# Side-chain requirements of an antibody Fv directed at bacterial methionine–tRNA ligase

The site on bacterial methionine–tRNA ligase posed a problem of mixed chemistry. Its strands and loops set hydrophobic side chains among charged ones, so a binder had to cover nonpolar surface while leaving polar groups either a partner or access to water.

Target sequence: MISIEDFLRVELRVAVIKHAEPHPNADKLLVLKIDAGDGNQERQIVAGIKNYYTPEELIGKQIVIVNNLAPSVIRGVESQGMLLAAKDAEKLAILTTEKNVQPGSGIQ

Starting Fv: VH: EVQLVESGGGLVQPGGSLRLSCAASGFTLSFYIMNWVRQAPGKGLEWVGQIINIFLIDTTHYAESVKGRFTISRDDSKNSLYLQMNSLKTEDTAVYYCARDTAGYTNIAYWGQGTTVTVSS VL: DIVMTQTPLSLSVTPGQPASISCKSSQSLLYSGGISYLNWVLQKPGQSPQRLIYEASNRDSGVPDRFSGSGSGTDFTLKISRVEAEDVGVYYCMQGVGRPTFGQGTKLEIK

Computed backbone of the complex, before any changes:
């Protein structure tokens, strides 16, 4: 069980996928360039969604990210955040907004 | 408190199979990148493979020397990591360690006590 | 793979004297925020490995302050300001930004 104060430490934001490509060192990962409302700075994240989404269908998709996740390096590629997805036994679905909002919009 | 306990080591003939287990306590194993690292007698540390956390879709990666022969898996209901070793060779003789990385970082912070695998005719 | 090269491979030190171990990586380990993802691990005789230093210079919990890590990019150093008998063992540098790889190890002994 967590407190509301614990939850408030996690910063969730809306981002928009601008570019997606296969990870150079991993068969099941994609490298995404996203707009998280950081002005003109694109952010890069790594996600294990290659078997579920083509790069083409991801462009322009609004996603939910953990914005304040500490940076990491995944198989030699830097990742600055994490997208959220729902998964069952066979399917993975990226969490998105039902209606478009501005990149970087907060989640409550 | 984080604890990792390996088991399943033993003596096996070349060409045989063995399954190692790593029981984790004090954390949810599937939230972390988990590694197998081995050490041959009198030698240094050699990475064997890893399973990445559920947030990056449970992908596995292996050292070239074991690819196709070893399989890493996870049982979330038992909070346990496994290494299935097939087609064993004498050069696979080693102490095998289960090791936890930090979520999102590439620094192995916790090591188990190790379990010994001896491949000998 | 990123090759990790340690020097020296063996080190014999009089108690109370300093020791220094070098590690070079074949590729830069420096990433965003000025962080170099280089770790130092100690394996004492008869024990499993344990982390000493992470992110090049951060001591793990419980590691004495006589241990210090430095360096960035491709060149890293572990220093022990005053070696004690409990410091004997094999020291490894390692990285996990690509496939995890370890240096060859440096065996530290007391003269």
């Amino acid at each position: 069980m967590i407190s509301i104060e614990d939850f408030l430490r996690v910063e969730l934001r809306v981002a928009v996928i601008k570019h997606a490509e296969p990870h150079p060192n991993a068969d099941k990962l994609l490298v995404l360039k996203i707009d998280a409302g950081d002005g003109n700075q694109e952010r890069q994240i790594v996600a294990g969604i290659k078997n579920y989404y083509t790069p083409e269908e991801l462009i322009g998709k609004q996603i939910v990210i953990v914005n304040n996740l500490a940076p990491s390096v995944i198989r030699g590629v830097e990742s600055q955040g994490m997208l959220l997805a729902a998964k069952d036994a066979e399917k993975l679905a990226i969490l998105t907004t039902e209606k478009n909002v501005q990149p970087g919009s907060g989640i409550q | 408190e984080v604890q990792l306990v390996e088991s399943g080591g033993g003596l096996v003939q070349p060409g045989g199979s063995l399954r190692l287990s790593c029981a984790a306590s004090g954390f949810t194993l599937s939230f972390y990148i988990m590694n197998w690292v081995r050490q041959a007698p009198g030698k240094g540390l050699e990475w064997v493979g890893q399973i990445i956390n559920i947030f990056l879709i449970d992908t596995t990666h292996y050292a070239e020397s074991v690819k196709g022969r070893f399989t890493i898996s996870r049982d979330d209901s038992k909070n346990s990591l496994y290494l299935q070793m097939n087609s064993l060779k004498t050069e696979d003789t080693a102490v095998y360690y289960c090791a936890r990385d930090t979520a999102g970082y590439t620094n192995i912070a916790y090591w188990g006590q190790g379990t010994t695998v001896t491949v000998s005719s | 793979d990123i090759v990790m090269t340690q020097t020296p491979l063996s080190l014999s030190v009089t108690p109370g004297q300093p020791a220094s171990i070098s590690c070079k990586s074949s590729q830069s380990l420096l990433y965003s925020g000025g962080i170099s993802y280089l770790n130092w691990v100690l394996q004492k005789p008869g024990q499993s490995p344990q982390r000493l230093i992470y992110e090049a210079s951060n001591r793990d919990s419980g590691v004495p302050d006589r241990f210090s890590g430095s360096g960035s990019g491709t060149d890293f150093t572990l220093k022990i300001s005053r070696v004690e008998a409990e410091d004997v063992g094999v020291y490894y540098c390692m990285q996990g930004v690509g496939r995890p790889t370890f240096g060859q190890g440096t065996k530290l002994e007391i003269k």

All structures and binding outcomes described here were computed, not measured. Numbering runs sequentially along each chain, and residues without a VH or VL label belong to the target. Each design was built on and compared with the parent, meaning the best design up to that point.

## VH Y105I + VL S32R

With VH Y105I + VL S32R present, the Fv's hold on the target was predicted to loosen. In the parent, VH Tyr105 grazed Ser72, while VL Ser32 made backbone and side-chain hydrogen bonds to Glu78. Arginine may have been too long to reproduce that geometry, but the variant could not be placed reliably, and neither change could be blamed alone.

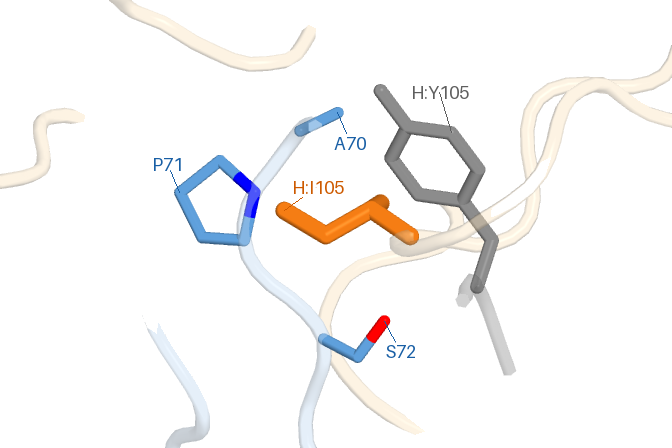
VH Y105I near target Ala70, Pro71 and Ser72, with the old side chain gray, the new one orange and target residues blue. Here and below, any dashes link polar atoms that lie close in one sampled model; the description keeps to bonds found in a majority of the models.

## VL Y37G

What VL Y37G did to predicted binding was weaken it. VL Tyr37 had rested against Val73, and glycine offered no side chain to cover that hydrophobic residue. Lost packing was a plausible cause, although the variant's position on the target was uncertain. The starting Fv remained the parent.

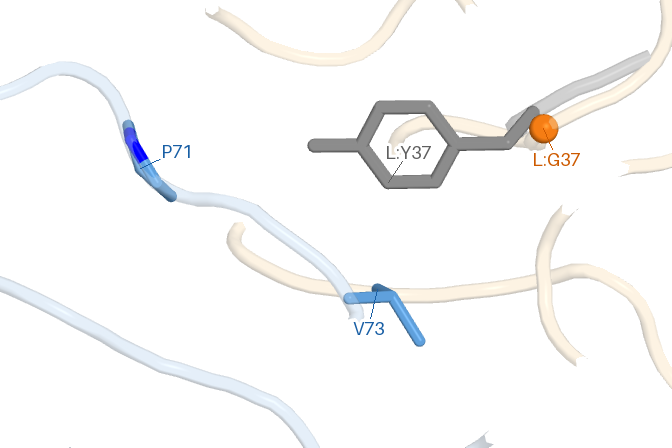
VL Y37G, superimposed on the parent's pose, with target Pro71 and Val73.

## VH G104N + VL G98I

The computed affinity of VH G104N + VL G98I came out far ahead of the parent's. Both glycines had made only marginal contact. VH Asn104 now lay against Ser72 and formed a backbone-to-backbone hydrogen bond with Val73, while VL Ile98 met Arg75 and Gly76. The added side chains probably filled space along this stretch of the target, though their separate contributions were unresolved. Both changes were carried forward.

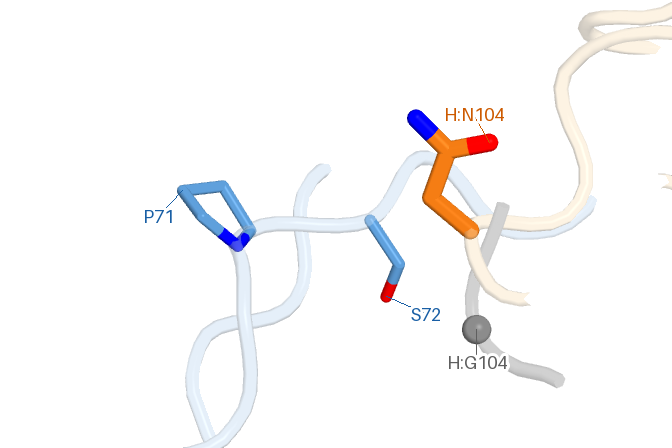
VH G104N with target Pro71 and Ser72.

## VH I57A

VH I57A appeared to improve modelled binding. VH Ile57 had contacted Gly48 and Leu92, whereas alanine kept Gly48 and met Lys28 in place of Leu92. Because glycine permits close approach to the backbone, a methyl group may have let CDR-H2 settle more comfortably than a branched side chain did. This design became the parent.

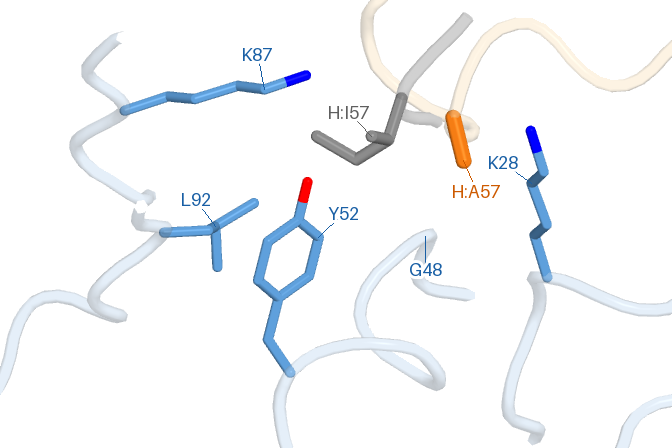
VH I57A with target Lys28, Gly48, Tyr52, Lys87 and Leu92.

## VH N104V + VL S32K

Relative to the parent, VH N104V + VL S32K made the predicted interaction weaker. VH Val104 still touched Ser72 but lacked the backbone hydrogen bond to Val73. VH Tyr105 also lost Ile74 and VH Thr106 lost Val73, suggesting a shift of CDR-H3. VL Lys32 kept the backbone bond to Glu78 but, despite its complementary charge, replaced the side-chain bond with simple packing. Either change could have been responsible.

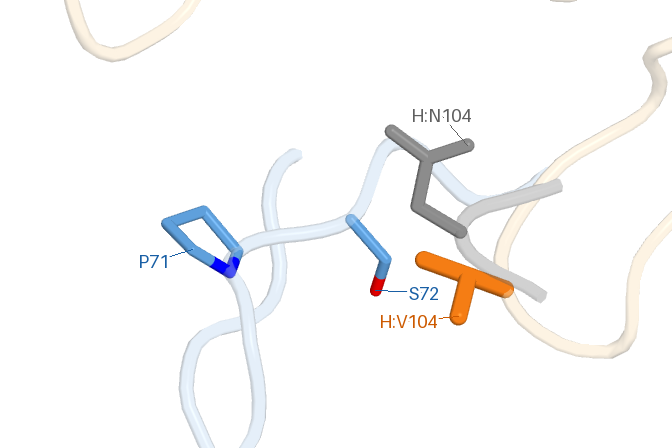
VH N104V with target Pro71 and Ser72.

## VH N104H

With VH N104H in place, the Fv's hold was expected to stay about the same. Histidine only brushed Ser72 and Val73, giving up the asparagine's packing and backbone hydrogen bond. The contacts did not explain this tolerance, which suggested that neither interaction was indispensable. Asparagine was retained.

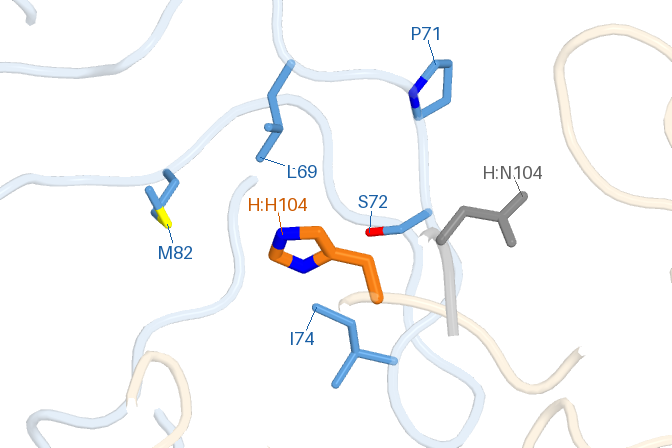
VH N104H with target Leu69, Pro71, Ser72, Ile74 and Met82.

## VH A57Y + VL V97M

The effect of VH A57Y + VL V97M was to weaken computed binding. VH Tyr57 contacted Gly48 and Tyr52 but no longer Lys28. VL Met97 leaned on Val73 and kept the backbone hydrogen bond to Gly76, losing that to Arg75, while VL Ile98 exchanged Gly76 for Asn25. The larger side chains may have displaced their loops, but the pairing left the source of the penalty open.

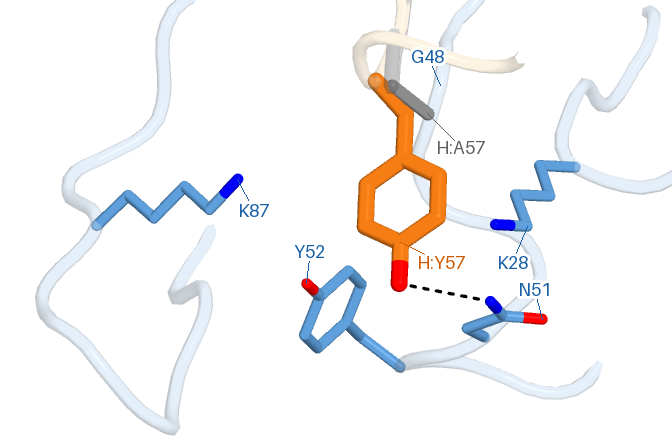
VH A57Y with target Lys28, Gly48, Asn51, Tyr52 and Lys87.

## VL Y31L+S32T

The predicted affinity of VL Y31L+S32T came out roughly even with the parent's. Leucine covered Val73 and Glu78 as tyrosine had. Threonine, which shares serine's hydroxyl group, preserved the hydrogen bonding to Glu78 and added packing there. VL Val97 lost its backbone bond to Arg75, and VL Ile98 its contact with Gly76, without evident net cost. Neither change was kept.

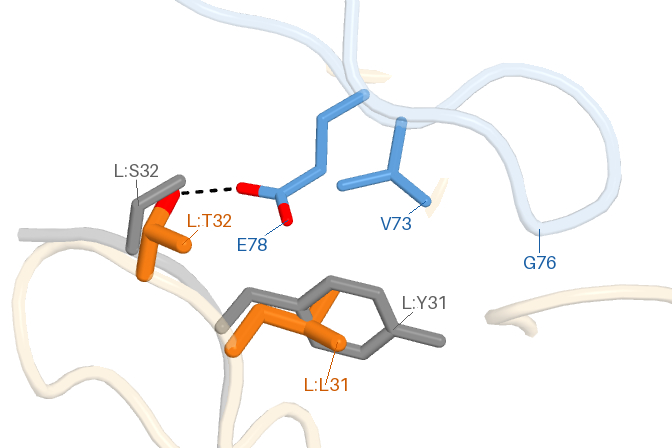
VL Y31L+S32T with target Val73, Gly76 and Glu78.

## VH Q50P

VH Q50P appeared to impair modelled binding severely. VH Gln50 had hydrogen-bonded to Arg75, which proline scarcely reached. The losses extended to VH Leu56 against Ala47, VL Ile98 against Arg75, and the backbone bond between VH Asn104 and Val73. Proline probably both deprived the arginine of a polar partner and distorted the backbone supporting the binding surface.

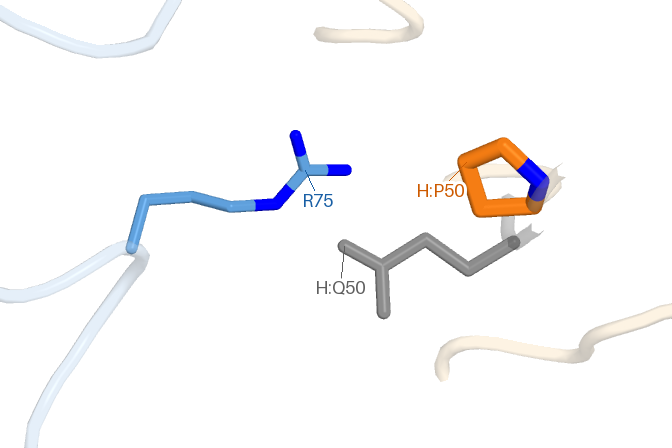
VH Q50P with target Arg75.

## VL R99K

Compared with the parent, VL R99K made the predicted interaction neither stronger nor weaker. Both side chains were positively charged and only skirted Arg75, consistent with a conservative exchange at a peripheral position. VH Leu56 lost contact with Ala47 without apparent consequence, and the parent was unchanged.

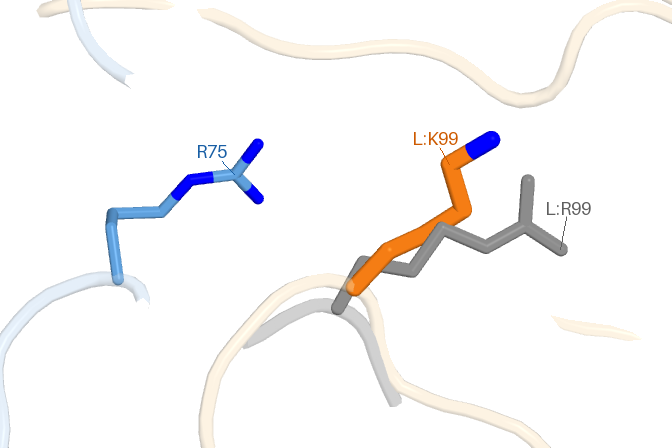
VL R99K with target Arg75.

## VL Y31P+I98Y

Once VL Y31P+I98Y was introduced, the Fv's grip was predicted to slacken. Proline gave up the packing of VL Tyr31 against Val73 and Glu78. VL Tyr98 retained Gly76 but lost the isoleucine's packing and backbone hydrogen bond with Arg75. VH His61 left Ala26 and gained a hydrogen bond to Arg75, which now also lay near the like charge of VL Arg99. Reduced packing and repulsion could both have contributed, and neither change was isolated.

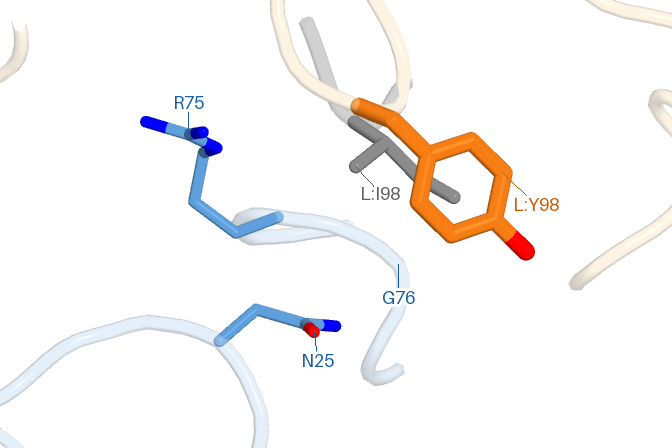
VL I98Y with target Asn25, Arg75 and Gly76.

## VL Y31K

What VL Y31K did to computed binding was leave it essentially as it was. Lysine lay against Val73 and Glu78, presumably using its methylene groups in place of the ring, although VL Val97 lost its backbone bond to Arg75. As with leucine, aromaticity seemed unnecessary here. Tyrosine stayed in the parent.

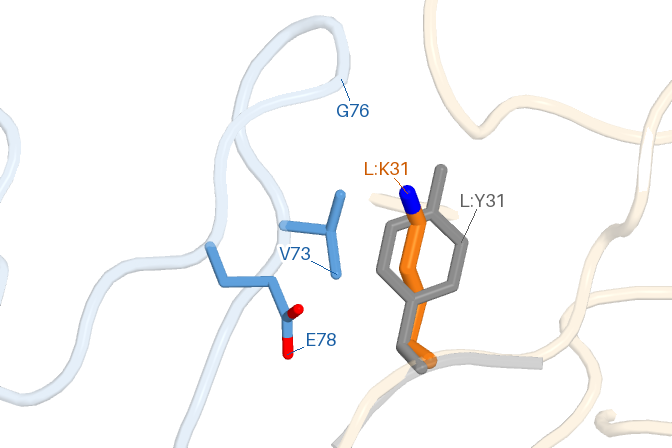
VL Y31K with target Val73, Gly76 and Glu78.

## VH Y105S

Set against the parent, the expected affinity of VH Y105S came out about level. The tyrosine had covered Ser72 and Ile74, whereas serine made only glancing contact with Val73 and Ile74. The backbone bond from VH Asn104 to Val73 and the contact of VL Ile98 with Gly76 also disappeared. These losses left the neutral outcome unexplained, and the change was not adopted.

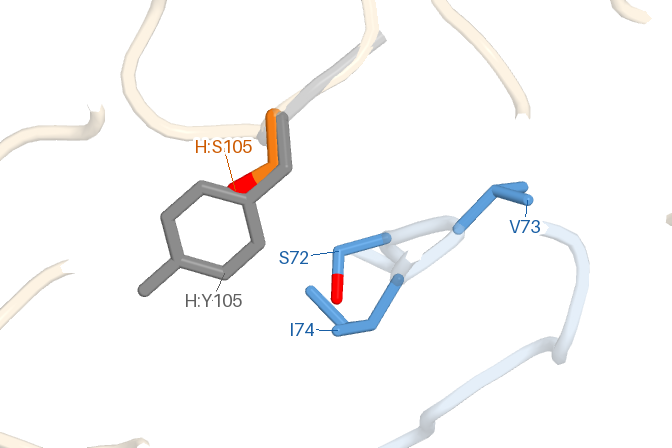
VH Y105S with target Ser72, Val73 and Ile74.

## VH F55A

VH F55A appeared to impair predicted binding. VH Phe55 had pressed against Met82, while alanine merely grazed Gly48. An aromatic ring suits methionine's polarizable, hydrophobic side chain, and with no contacts lost elsewhere, removal of this pairing was the likeliest cause.

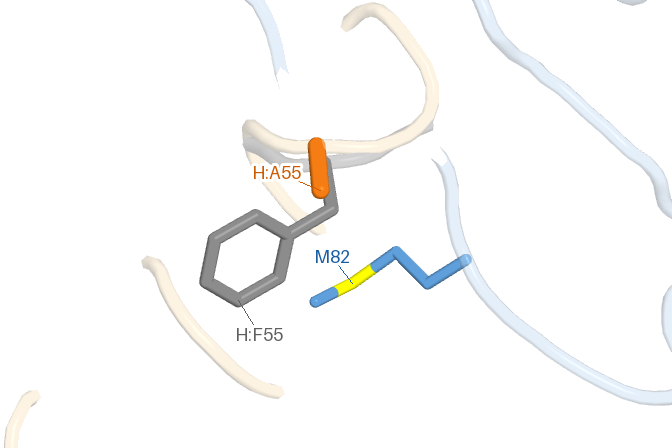
VH F55A with target Met82.

## VH I52L

Relative to the parent, VH I52L made the modelled interaction stronger. Isoleucine had lightly touched Arg75, and leucine lightly touched both Leu29 and Arg75. Meanwhile VH Leu56 lost Val46 and Ala47, and VH His61 lost Ala26. The contacts did not account for the gain, though moving the branch point away from the backbone may have eased the fit of CDR-H2. The change was carried forward.

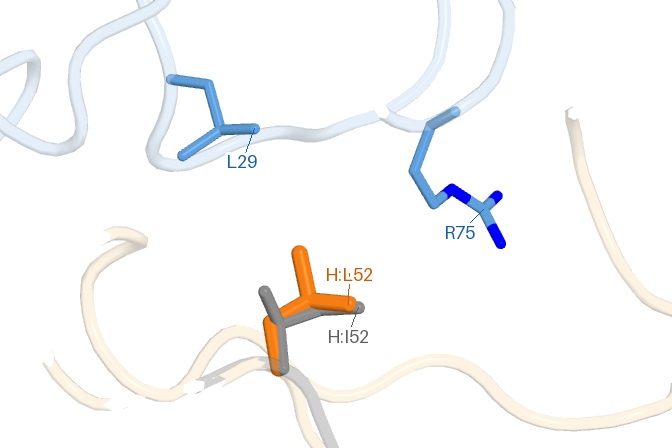
VH I52L with target Leu29 and Arg75.

## VL I98T

With VL I98T present, the Fv's hold was predicted to remain much the same. Isoleucine had rested on Arg75, whereas threonine made only faint contact with Arg75 and Gly76. A smaller, more polar β-branched residue therefore seemed sufficient, but isoleucine was retained.

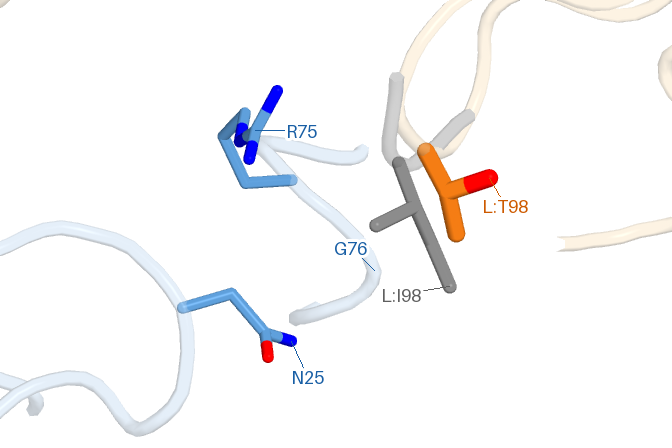
VL I98T with target Asn25, Arg75 and Gly76.

## The resulting Fv and the preferences of the site

The best design overall carried VH I52L+I57A+G104N and VL G98I. Its predicted binding was far better than that of the starting Fv, and its interface was modelled with confidence.

Final Fv: VH: EVQLVESGGGLVQPGGSLRLSCAASGFTLSFYIMNWVRQAPGKGLEWVGQILNIFLADTTHYAESVKGRFTISRDDSKNSLYLQMNSLKTEDTAVYYCARDTANYTNIAYWGQGTTVTVSS VL: DIVMTQTPLSLSVTPGQPASISCKSSQSLLYSGGISYLNWVLQKPGQSPQRLIYEASNRDSGVPDRFSGSGSGTDFTLKISRVEAEDVGVYYCMQGVIRPTFGQGTKLEIK

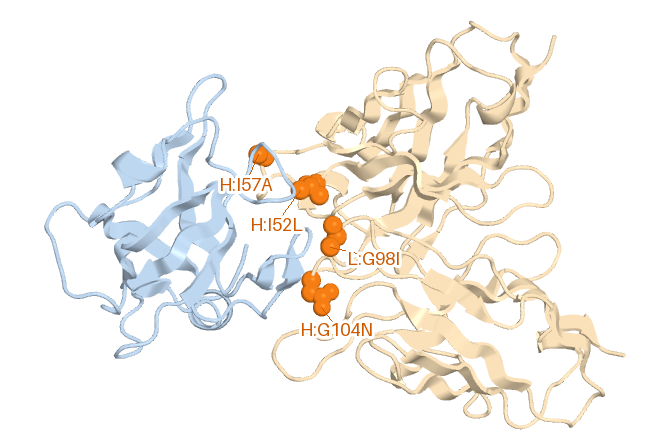
The whole final complex, with the target pale blue, the Fv pale orange and side chains that differ from the start as orange spheres.

The predictions favored a binder that engaged the target from Ser72 to Glu78 while CDR-H2 covered the neighboring surface. The clearest preferences were for glutamine at VH 50 to hydrogen-bond with Arg75, phenylalanine at VH 55 against Met82, and tyrosine at VL 37 against Val73, although each was compared with only one drastic replacement. A small side chain was preferred at VH 57, beside Lys28 and Gly48, and leucine over isoleucine at VH 52.

Replacing the glycines at VH 104 and VL 98 together was strongly favored, with asparagine or histidine serving at the former and isoleucine or threonine at the latter. A small hydroxyl-bearing residue at VL 32 suited Glu78, and VL Val97 supplied backbone bonds to Arg75 and Gly76. VL 31 accepted varied side chains able to reach Val73 and Glu78, while VH 105 tolerated serine and VL 99 lysine.

The predictions argued most strongly against proline at VH 50, and also against stripping the rings from VH 55 or VL 37. Long basic residues at VL 32, proline at VL 31, methionine at VL 97, tyrosine at VH 57 or VL 98, valine at VH 104 and isoleucine at VH 105 warranted caution, but each was disfavored only as part of a pair.